Student: The target is aminopyrimidine aminohydrolase from Clostridium.

Target sequence: MSFVKTLVDNSMDIWEAYLKHPFIIELQQGTLDIEKFKHYIVQDSIYLKEYARVYALGMYKSKTLKEIQNFYSILSFVNADETSTRLKYLKEWNITQEDIEVAEVKKENKEYIDFMMKIAEECEVPEILMATLPCMFSYCYIGKELKKNTPNIESTKYWDFIRDYASDSYVQSCIEWGTYAEGLCKDFDEEKKAKLMEIFRQASICEMNFWDMSYNL

Starting binder: GFEEEAREVLRKFEELLRRLREGGDDDDDDDVEELFEEAKQAFAEFLEALEQAQQNDDDGDPDDEPLTPEEQRFLREAVEIYLLIYDAYQRKRR

In silico complex, binder last:
């Protein structure tokens, strides 16, 4: 069993619980209150700016061209591809970048950001990956599961948002990062691997708290 | 060589940062987006220069070779300026 498979398996109880979260259920059904979705998008826009900075710090700490290129590909992806649907919603709602900059950062969002930033500042590339990959991987998990389990999801209100995370290109990105993480981490001793697993699981807990925050205005 | 190319990219980065920060009150949204696209292209050029430097001195897979201390210094400076450009861009985009 690969190390990355072990990481995911160790957090699967949390990720399965995402699928049962009222935010995710109502997103799937197209019944989520638009004000909760707006609240989520505003907070997620704040989060994604810091997520990009965390990946840039990973690049700063890289020691090979291959590592630099890996981190740059995510930074480029977050700046361009992941945010395009979010920018469309923000424009539709007349929410500006200045509005995002001055928006209140909710407690759970700040805790998630602070968790990642502390690791990015104090630790090395393996720990940075463990702090950031649960966000990417769990969105892929959610997107694929919702698409698989929801007949006619393509005609529901929030499909434009869900579609990005179920796409073949997003799955391929997750596979590439999983392969990179496996190569980097597979030969660490059990003590190091246990610490990395704890970070990955803690990030998954932060993600659950983010869903709670998103649902509870 | 690599040092000269890296310094050229860093000078381009500093100019782009200055232009992003000093844009007038009526800054064109297309101008801000164009400046950020130029910054992304300049960073790609830096990575190409780094790749070339490793190929010229390499007897194996260049992507796996550790960066030299000089290469590491330039990478760190490039990332620091790119983050400043990213922050400036985020404040001005609409």
């Amino acid at each position: 069993m690969s190390f990355v498979k072990t990481l995911v398996d160790n957090s699967m109880d949390i990720w399965e619980a995402y699928l049962k979260h009222p935010f995710i259920i109502e997103l799937q059904q197209g019944t989520l209150d638009i004000e909760k979705f707006k609240h989520y998008i505003v907070q997620d826009s704040i989060y994604l700016k810091e997520y990009a900075r965390v990946y840039a710090l990973g690049m700063y700490k890289s020691k090979t061209l291959k590592e630099i290129q890996n981190f740059y590909s995510i930074l480029s992806f977050v700046n361009a591809d992941e945010t395009s649907t979010r920018l469309k919603y923000l424009k539709e709602w007349n929410i500006t970048q200045e509005d995002i900059e001055v928006a209140e950062v909710k407690k759970e969002n700040k805790e998630y950001i602070d968790f990642m930033m502390k690791i990015a500042e104090e630790c090395e590339v393996p720990e940075i990956l463990m702090a950031t990959l649960p966000c990417m991987f769990s969105y892929c998990y959610i997107g694929k599961e919702l698409k698989k389990n929801t007949p006619n999801i393509e005609s529901t209100k929030y499909w434009d948002f869900i579609r990005d995370y179920a796409s073949d290109s997003y799955v391929q990105s997750c596979i590439e990062w999983g392969t990179y993480a496996e190569g980097l981490c597979k030969d660490f001793d059990e003590e190091k691997k246990a610490k990395l697993m704890e970070i990955f699981r803690q990030a998954s807990i932060c993600e659950m708290n983010f869903w709670d925050m998103s649902y509870n205005l | 060589g690599f040092e000269e190319e890296a310094r050229e990219v860093l000078r381009k980065f500093e100019e782009l940062l200055r232009r992003l920060r000093e844009g007038g009150d009526d800054d064109d949204d297309d101008d801000v987006e164009e400046l950020f696209e130029e910054a992304k292209q300049a960073f790609a050029e830096f990575l190409e220069a780094l790749e070339q430097a490793q190929q010229n001195d390499d007897d194996g897979d260049p992507d796996d070779e550790p960066l030299t201390p000089e290469e590491q210094r330039f990478l760190r400076e490039a990332v620091e300026i790119y983050l400043l450009i990213y922050d400036a861009y985020q404040r001005k985009r609409r």

Tutor: Every structure and binding outcome here comes from prediction rather than measurement.

Student: The first variant changes binder aspartate 63 to leucine, glutamine 72 to asparagine and arginine 93 to glutamate. The original residues touch target Lys66, Ser62, and Leu87 and Gln97, respectively. Is binding preserved?

Tutor: No, predicted binding is reduced, with no reliable pose. Shorter Asn72 may miss the target's Ser62 backbone, and position 93 reverses charge, but neither effect is isolated.

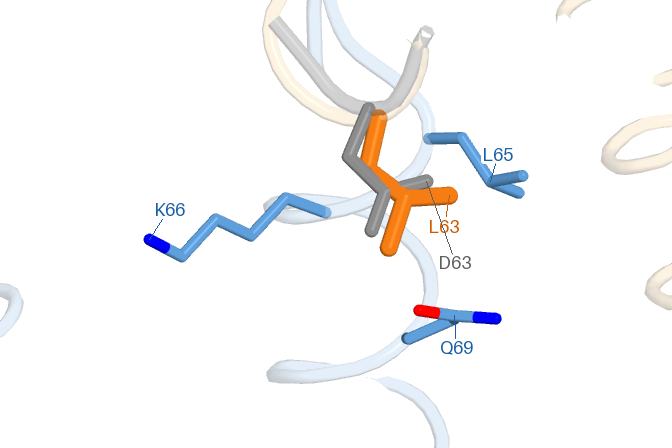
Aspartate 63 to leucine near target Leu65, Lys66 and Gln69, with the old side chain gray, the new orange and the target blue. The close-ups each come from a single predicted structure, whose polar contacts are dashed; the text goes by what most predictions agree on, which may be fewer bonds.

Student: Phenylalanine 43, in helix 2, packs against target Met59 and Tyr72. Tyrosine 86, in helix 3, touches target Ala52 and hydrogen-bonds to Asn79. Which way does binding move with phenylalanine 43 to valine and tyrosine 86 to histidine?

Tutor: Sharply downward in the prediction, leaving the placement uncertain. Both smaller side chains may fall short of the target.

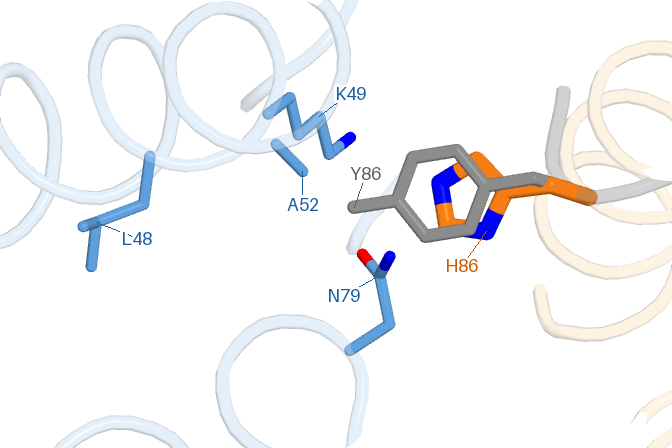
Tyrosine 86 to histidine near target Lys49, Ala52 and Asn79.

Student: Are phenylalanine 13 to methionine and glutamine 90 to histidine neutral? Phe13 has no lasting target contact, while Gln90 lies against target Lys49.

Tutor: No, they are predicted to be highly beneficial, and this becomes the parent sequence. His90 keeps Lys49 and adds packing and a hydrogen bond with target Glu101, plausibly because its ring offers both a flat surface and a donor. Met13 stays off the interface, though it could contribute indirectly.

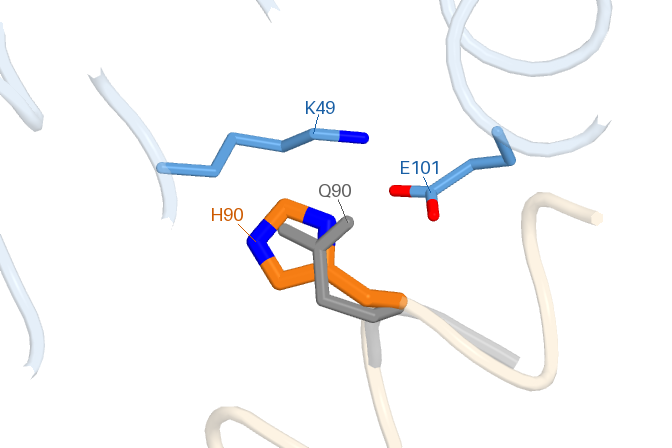
Glutamine 90 to histidine beside target Lys49 and Glu101, with the old binder laid onto the new pose.

Student: In helix 3, Glu80 hydrogen-bonds to target Tyr60, while Tyr82 touches target Leu75 and hydrogen-bonds to Asn79. Does binding survive glutamate 80 to proline and tyrosine 82 to alanine?

Tutor: It is predicted to weaken. Pro80 still touches Tyr60 without the hydrogen bond, and Ala82 loses steady contact. Those losses may explain it, and proline could also strain the helix.

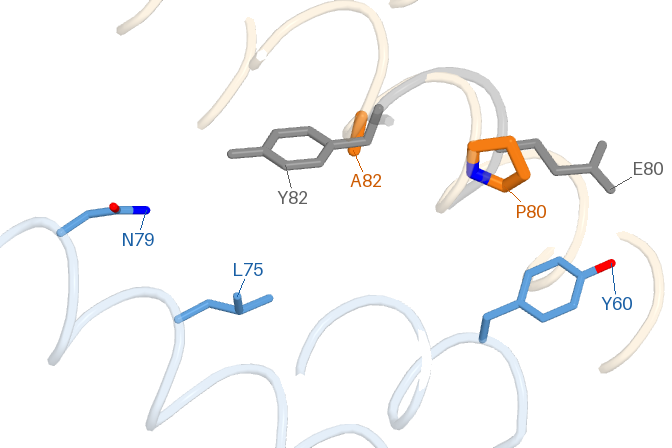
Glutamate 80 to proline and tyrosine 82 to alanine near target Tyr60, Leu75 and Asn79.

Student: Which direction follows lysine 40 to leucine and leucine 67 to asparagine? Lys40 hydrogen-bonds to the target's Asn79 backbone. Leu67, in a loop, pairs backbones with target Lys63 and touches Thr64 and Ile68.

Tutor: Modelled binding deteriorates greatly. Leu40 only grazes the target, while Asn67 keeps the backbone pairing but loses Ile68. Removing a donor at 40 or nonpolar bulk at 67 could be responsible.

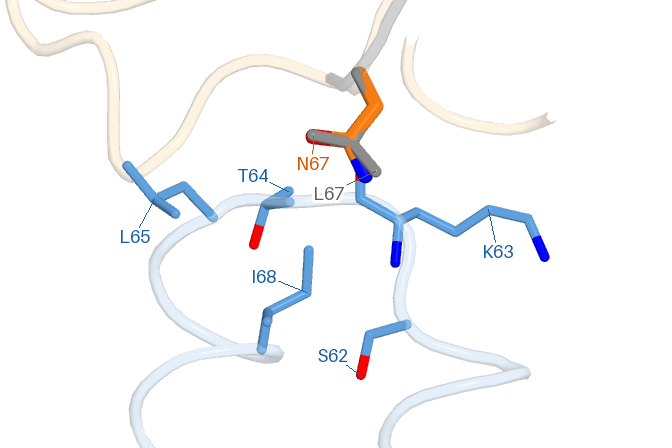
Leucine 67 to asparagine near target Lys63, Thr64 and Ile68.

Student: Leu47 in helix 2 rests on target Tyr72, and Glu80 bonds to target Tyr60. Is leucine 47 to glutamate with glutamate 80 to leucine neutral?

Tutor: No, it is predicted to be very detrimental, and no dependable pose emerges. A charge against an aromatic face is probably costly, and leucine cannot supply Glu80's hydrogen bond.

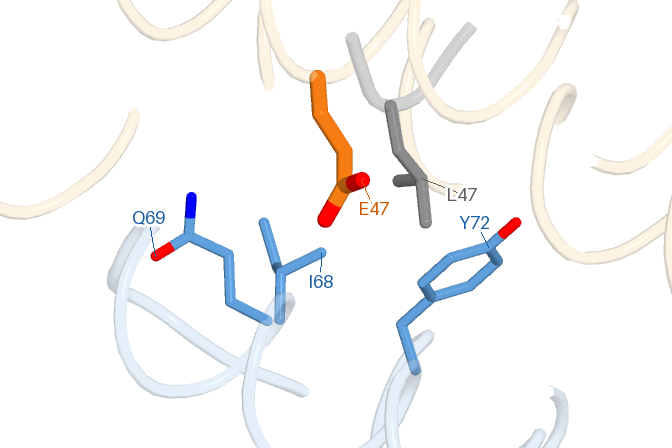
Leucine 47 to glutamate near target Ile68, Gln69 and Tyr72.

Student: Is binding preserved when glutamate 80 to leucine accompanies leucine 67 to aspartate, replacing the contact with target Lys63, Thr64 and Ile68?

Tutor: No, predicted binding falls steeply, again without a trustworthy pose. This loop position may dislike polar side chains, but Leu80 is common to this variant and the previous one and could explain both.

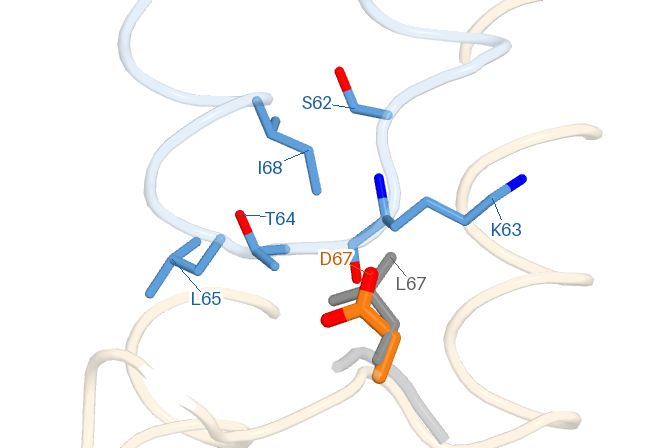
Leucine 67 to aspartate near target Lys63, Thr64 and Ile68, with the variant laid onto the earlier pose.

Student: Phe43 and Leu47 both meet target Tyr72, and Phe43 also touches Met59. Which way do phenylalanine 43 to histidine and leucine 47 to valine take binding?

Tutor: Far downward, by prediction, with the binder's position unresolved. Added polarity and shorter reach probably suit this hydrophobic patch poorly.

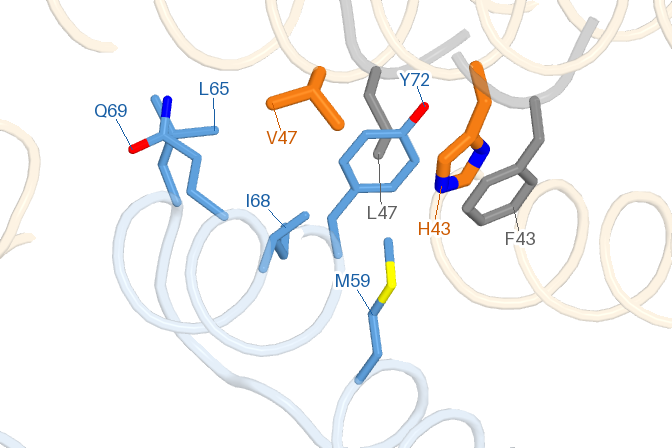
Phenylalanine 43 to histidine and leucine 47 to valine near target Met59 and Tyr72.

Student: Is it neutral to change phenylalanine 43 to leucine, at that same patch, and glutamate 51 to lysine, against target Leu65?

Tutor: No, the predicted effect is beneficial, giving a new parent sequence. Leu43 keeps Tyr72, binder Leu47 picks up Met59, and Lys51 still touches Leu65. Leucine may offer reach that valine lacks without histidine's polarity, although Lys51 could share the credit.

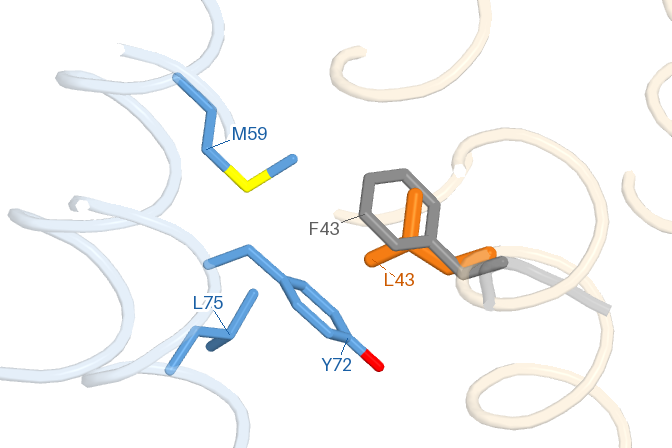
Phenylalanine 43 to leucine near target Met59, Tyr72 and Leu75.

Student: Binder Gln54 touches target Leu65, Asp64 skims target Thr64 and Lys66, and Leu75 meets target Ile68. Is binding preserved with glutamine 54 to valine, aspartate 64 to glutamate and leucine 75 to valine?

Tutor: Preserved and improved in the prediction, so all three join the parent sequence. Each keeps its partners. Binder Asp63 gains a backbone hydrogen bond to Leu65, while binder Leu67 leaves Ile68. Compact valines may let the loop settle against the target.

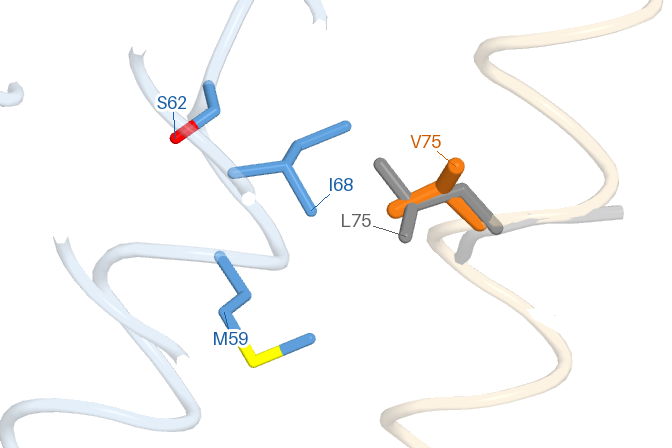
Leucine 75 to valine near target Met59, Ser62 and Ile68.

Student: Which direction follows valine 79 to methionine, leucine 83 to isoleucine and histidine 90 to glutamine? Val79 contacts target Ala56, Met59 and Tyr60; Leu83 contacts Arg53, Ala56 and Leu57; His90 contacts Lys49 and Glu101.

Tutor: Downward: computed binding deteriorates. Met79 keeps its partners, but Ile83 loses Arg53 and Gln90 loses Glu101. That fits a useful role for histidine without proving it.

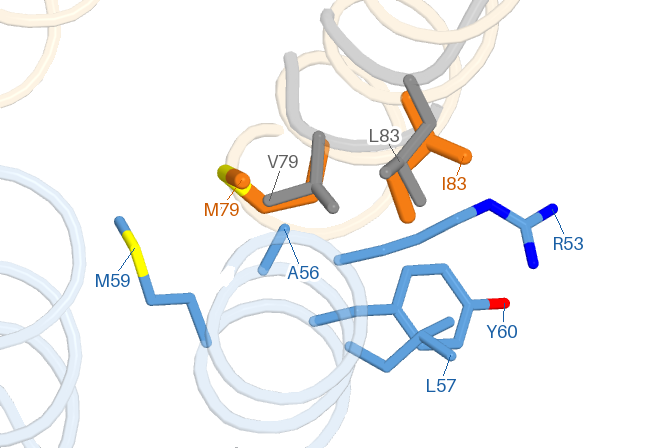
Valine 79 to methionine and leucine 83 to isoleucine near target Arg53, Ala56, Leu57, Met59 and Tyr60.

Student: Loop residue Glu65 brushes target Lys63 and Thr64, and Arg76 lies on target Tyr60. Are glutamate 65 to tryptophan and arginine 76 to methionine neutral?

Tutor: No, they are predicted to be detrimental. Both keep similar contacts, but binder Gln72 loses its hydrogen bond to target Ser62. A positive charge may suit Tyr60's ring, or tryptophan may disturb the loop.

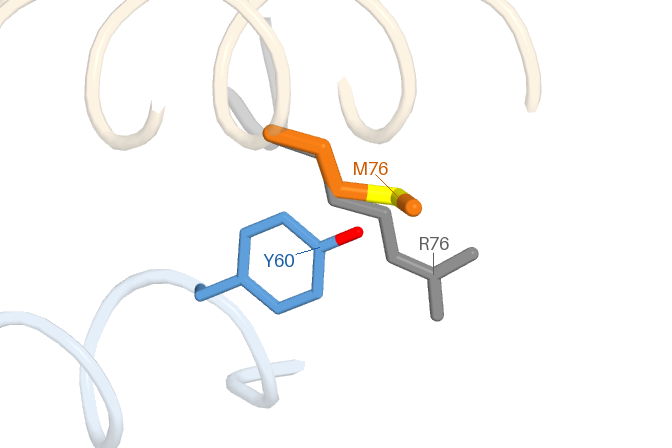
Arginine 76 to methionine beside target Tyr60.

Student: Is binding preserved with alanine 44 to lysine and glutamine 55 to isoleucine? Ala44 hardly reaches target Tyr72, and Gln55 has no regular partner.

Tutor: Yes, predicted binding is essentially preserved, and the parent sequence stays. Neither new side chain engages further, probably because both lie outside the main interface.

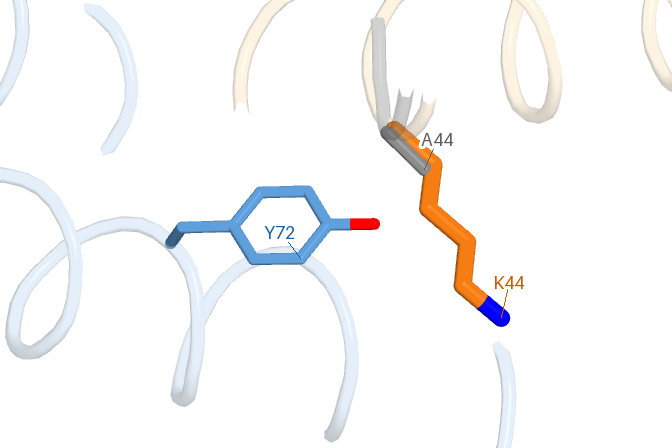
Alanine 44 to lysine near target Tyr72.

Student: Asp63 pairs its backbone with target Leu65 and Lys66, and Arg76 rests on target Tyr60. Which way does binding go with aspartate 63 to tyrosine and arginine 76 to lysine?

Tutor: The prediction shows no real change, so neither is kept. Tyr63 packs against Leu65, Lys66 and Gln69, retaining the backbone bond only to Lys66. Lys76 still meets Tyr60. The added packing may merely offset the lost bond.

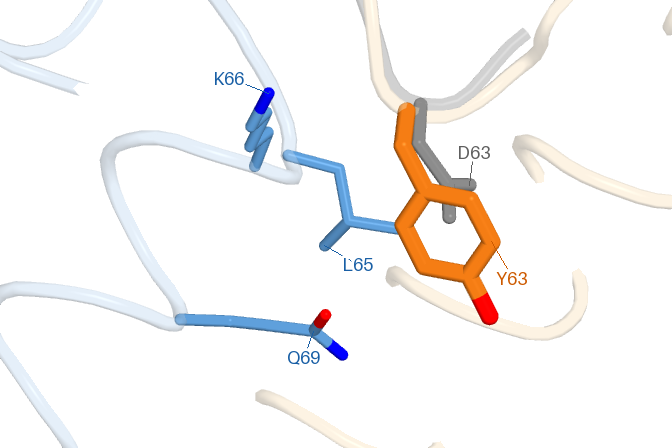
Aspartate 63 to tyrosine near target Leu65, Lys66 and Gln69.

Student: Are leucine 50 to phenylalanine, glutamate 65 to leucine and valine 79 to tyrosine neutral? Leu50 touches target Leu65, Glu65 grazes target Lys63 and Thr64, and Val79 sits against target Ala56, Met59 and Tyr60.

Tutor: No, predicted binding suffers badly, and no credible pose remains. Aromatic rings may overcrowd the snug sites at 50 and 79, though the loop substitution could matter too.

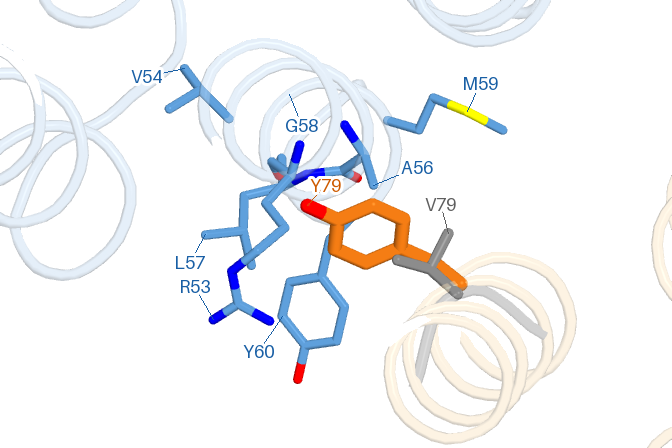
Valine 79 to tyrosine near target Ala56, Met59 and Tyr60, with the variant laid onto the earlier pose.

Student: Is binding preserved with aspartate 25 to glutamate, in a loop without steady target contact, and arginine 76 to lysine, on target Tyr60?

Tutor: Yes, it is essentially preserved in the model, and the parent sequence stands. Glu25 remains uninvolved and Lys76 keeps Tyr60, suggesting that either long, positive side chain serves.

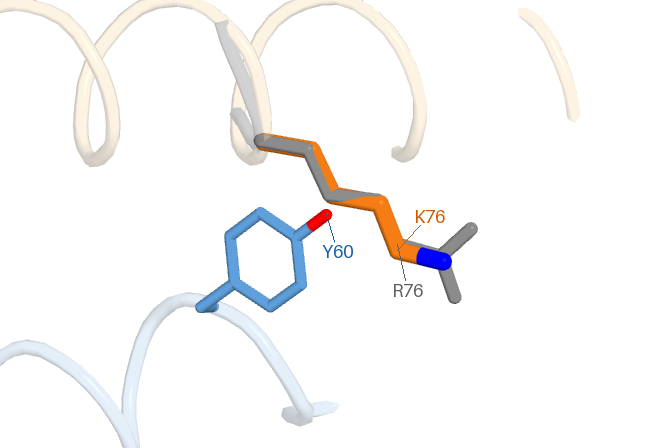
Arginine 76 to lysine beside target Tyr60.

Student: Which design is best overall?

Tutor: The one carrying Met13, Leu43, Lys51, Val54, Glu64, Val75 and His90. It has a confidently modelled interface and is predicted to bind far better than the starting binder.

Final sequence: GFEEEAREVLRKMEELLRRLREGGDDDDDDDVEELFEEAKQALAEFLEALKQAVQNDDDGDPDEEPLTPEEQRFVREAVEIYLLIYDAYHRKRR

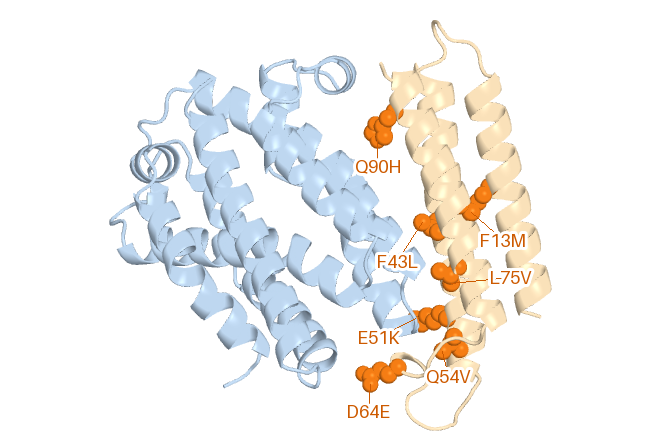
The final complex, with the target pale blue, the binder pale orange and side chains that differ from the start as orange spheres.

Student: What does this target want from a binder?

Tutor: The predictions favor moderately sized aliphatic side chains at the core: binder Leu43 and Leu47 on target Tyr72, Leu50 and Val54 on Leu65, Val75 on Ile68, and Val79 and Leu83 around Ala56. The binder's loop pairs its backbone with the target through positions 63 and 67, with leucine favored at 67.

Polar contacts surround that core: binder Gln72 with target Ser62, Glu80 and a positive residue at 76 with Tyr60, Tyr82 with Asn79, Tyr86 with Lys49, Asp87 with Arg53, and His90 with Glu101.

Because the substitutions come in groups, the warnings are tentative. The predictions disfavor short or polar residues at 43 and 47, polar residues at 67, aromatic bulk at 50 and 79, and losing the hydrogen bonds at 80, 82 and 90.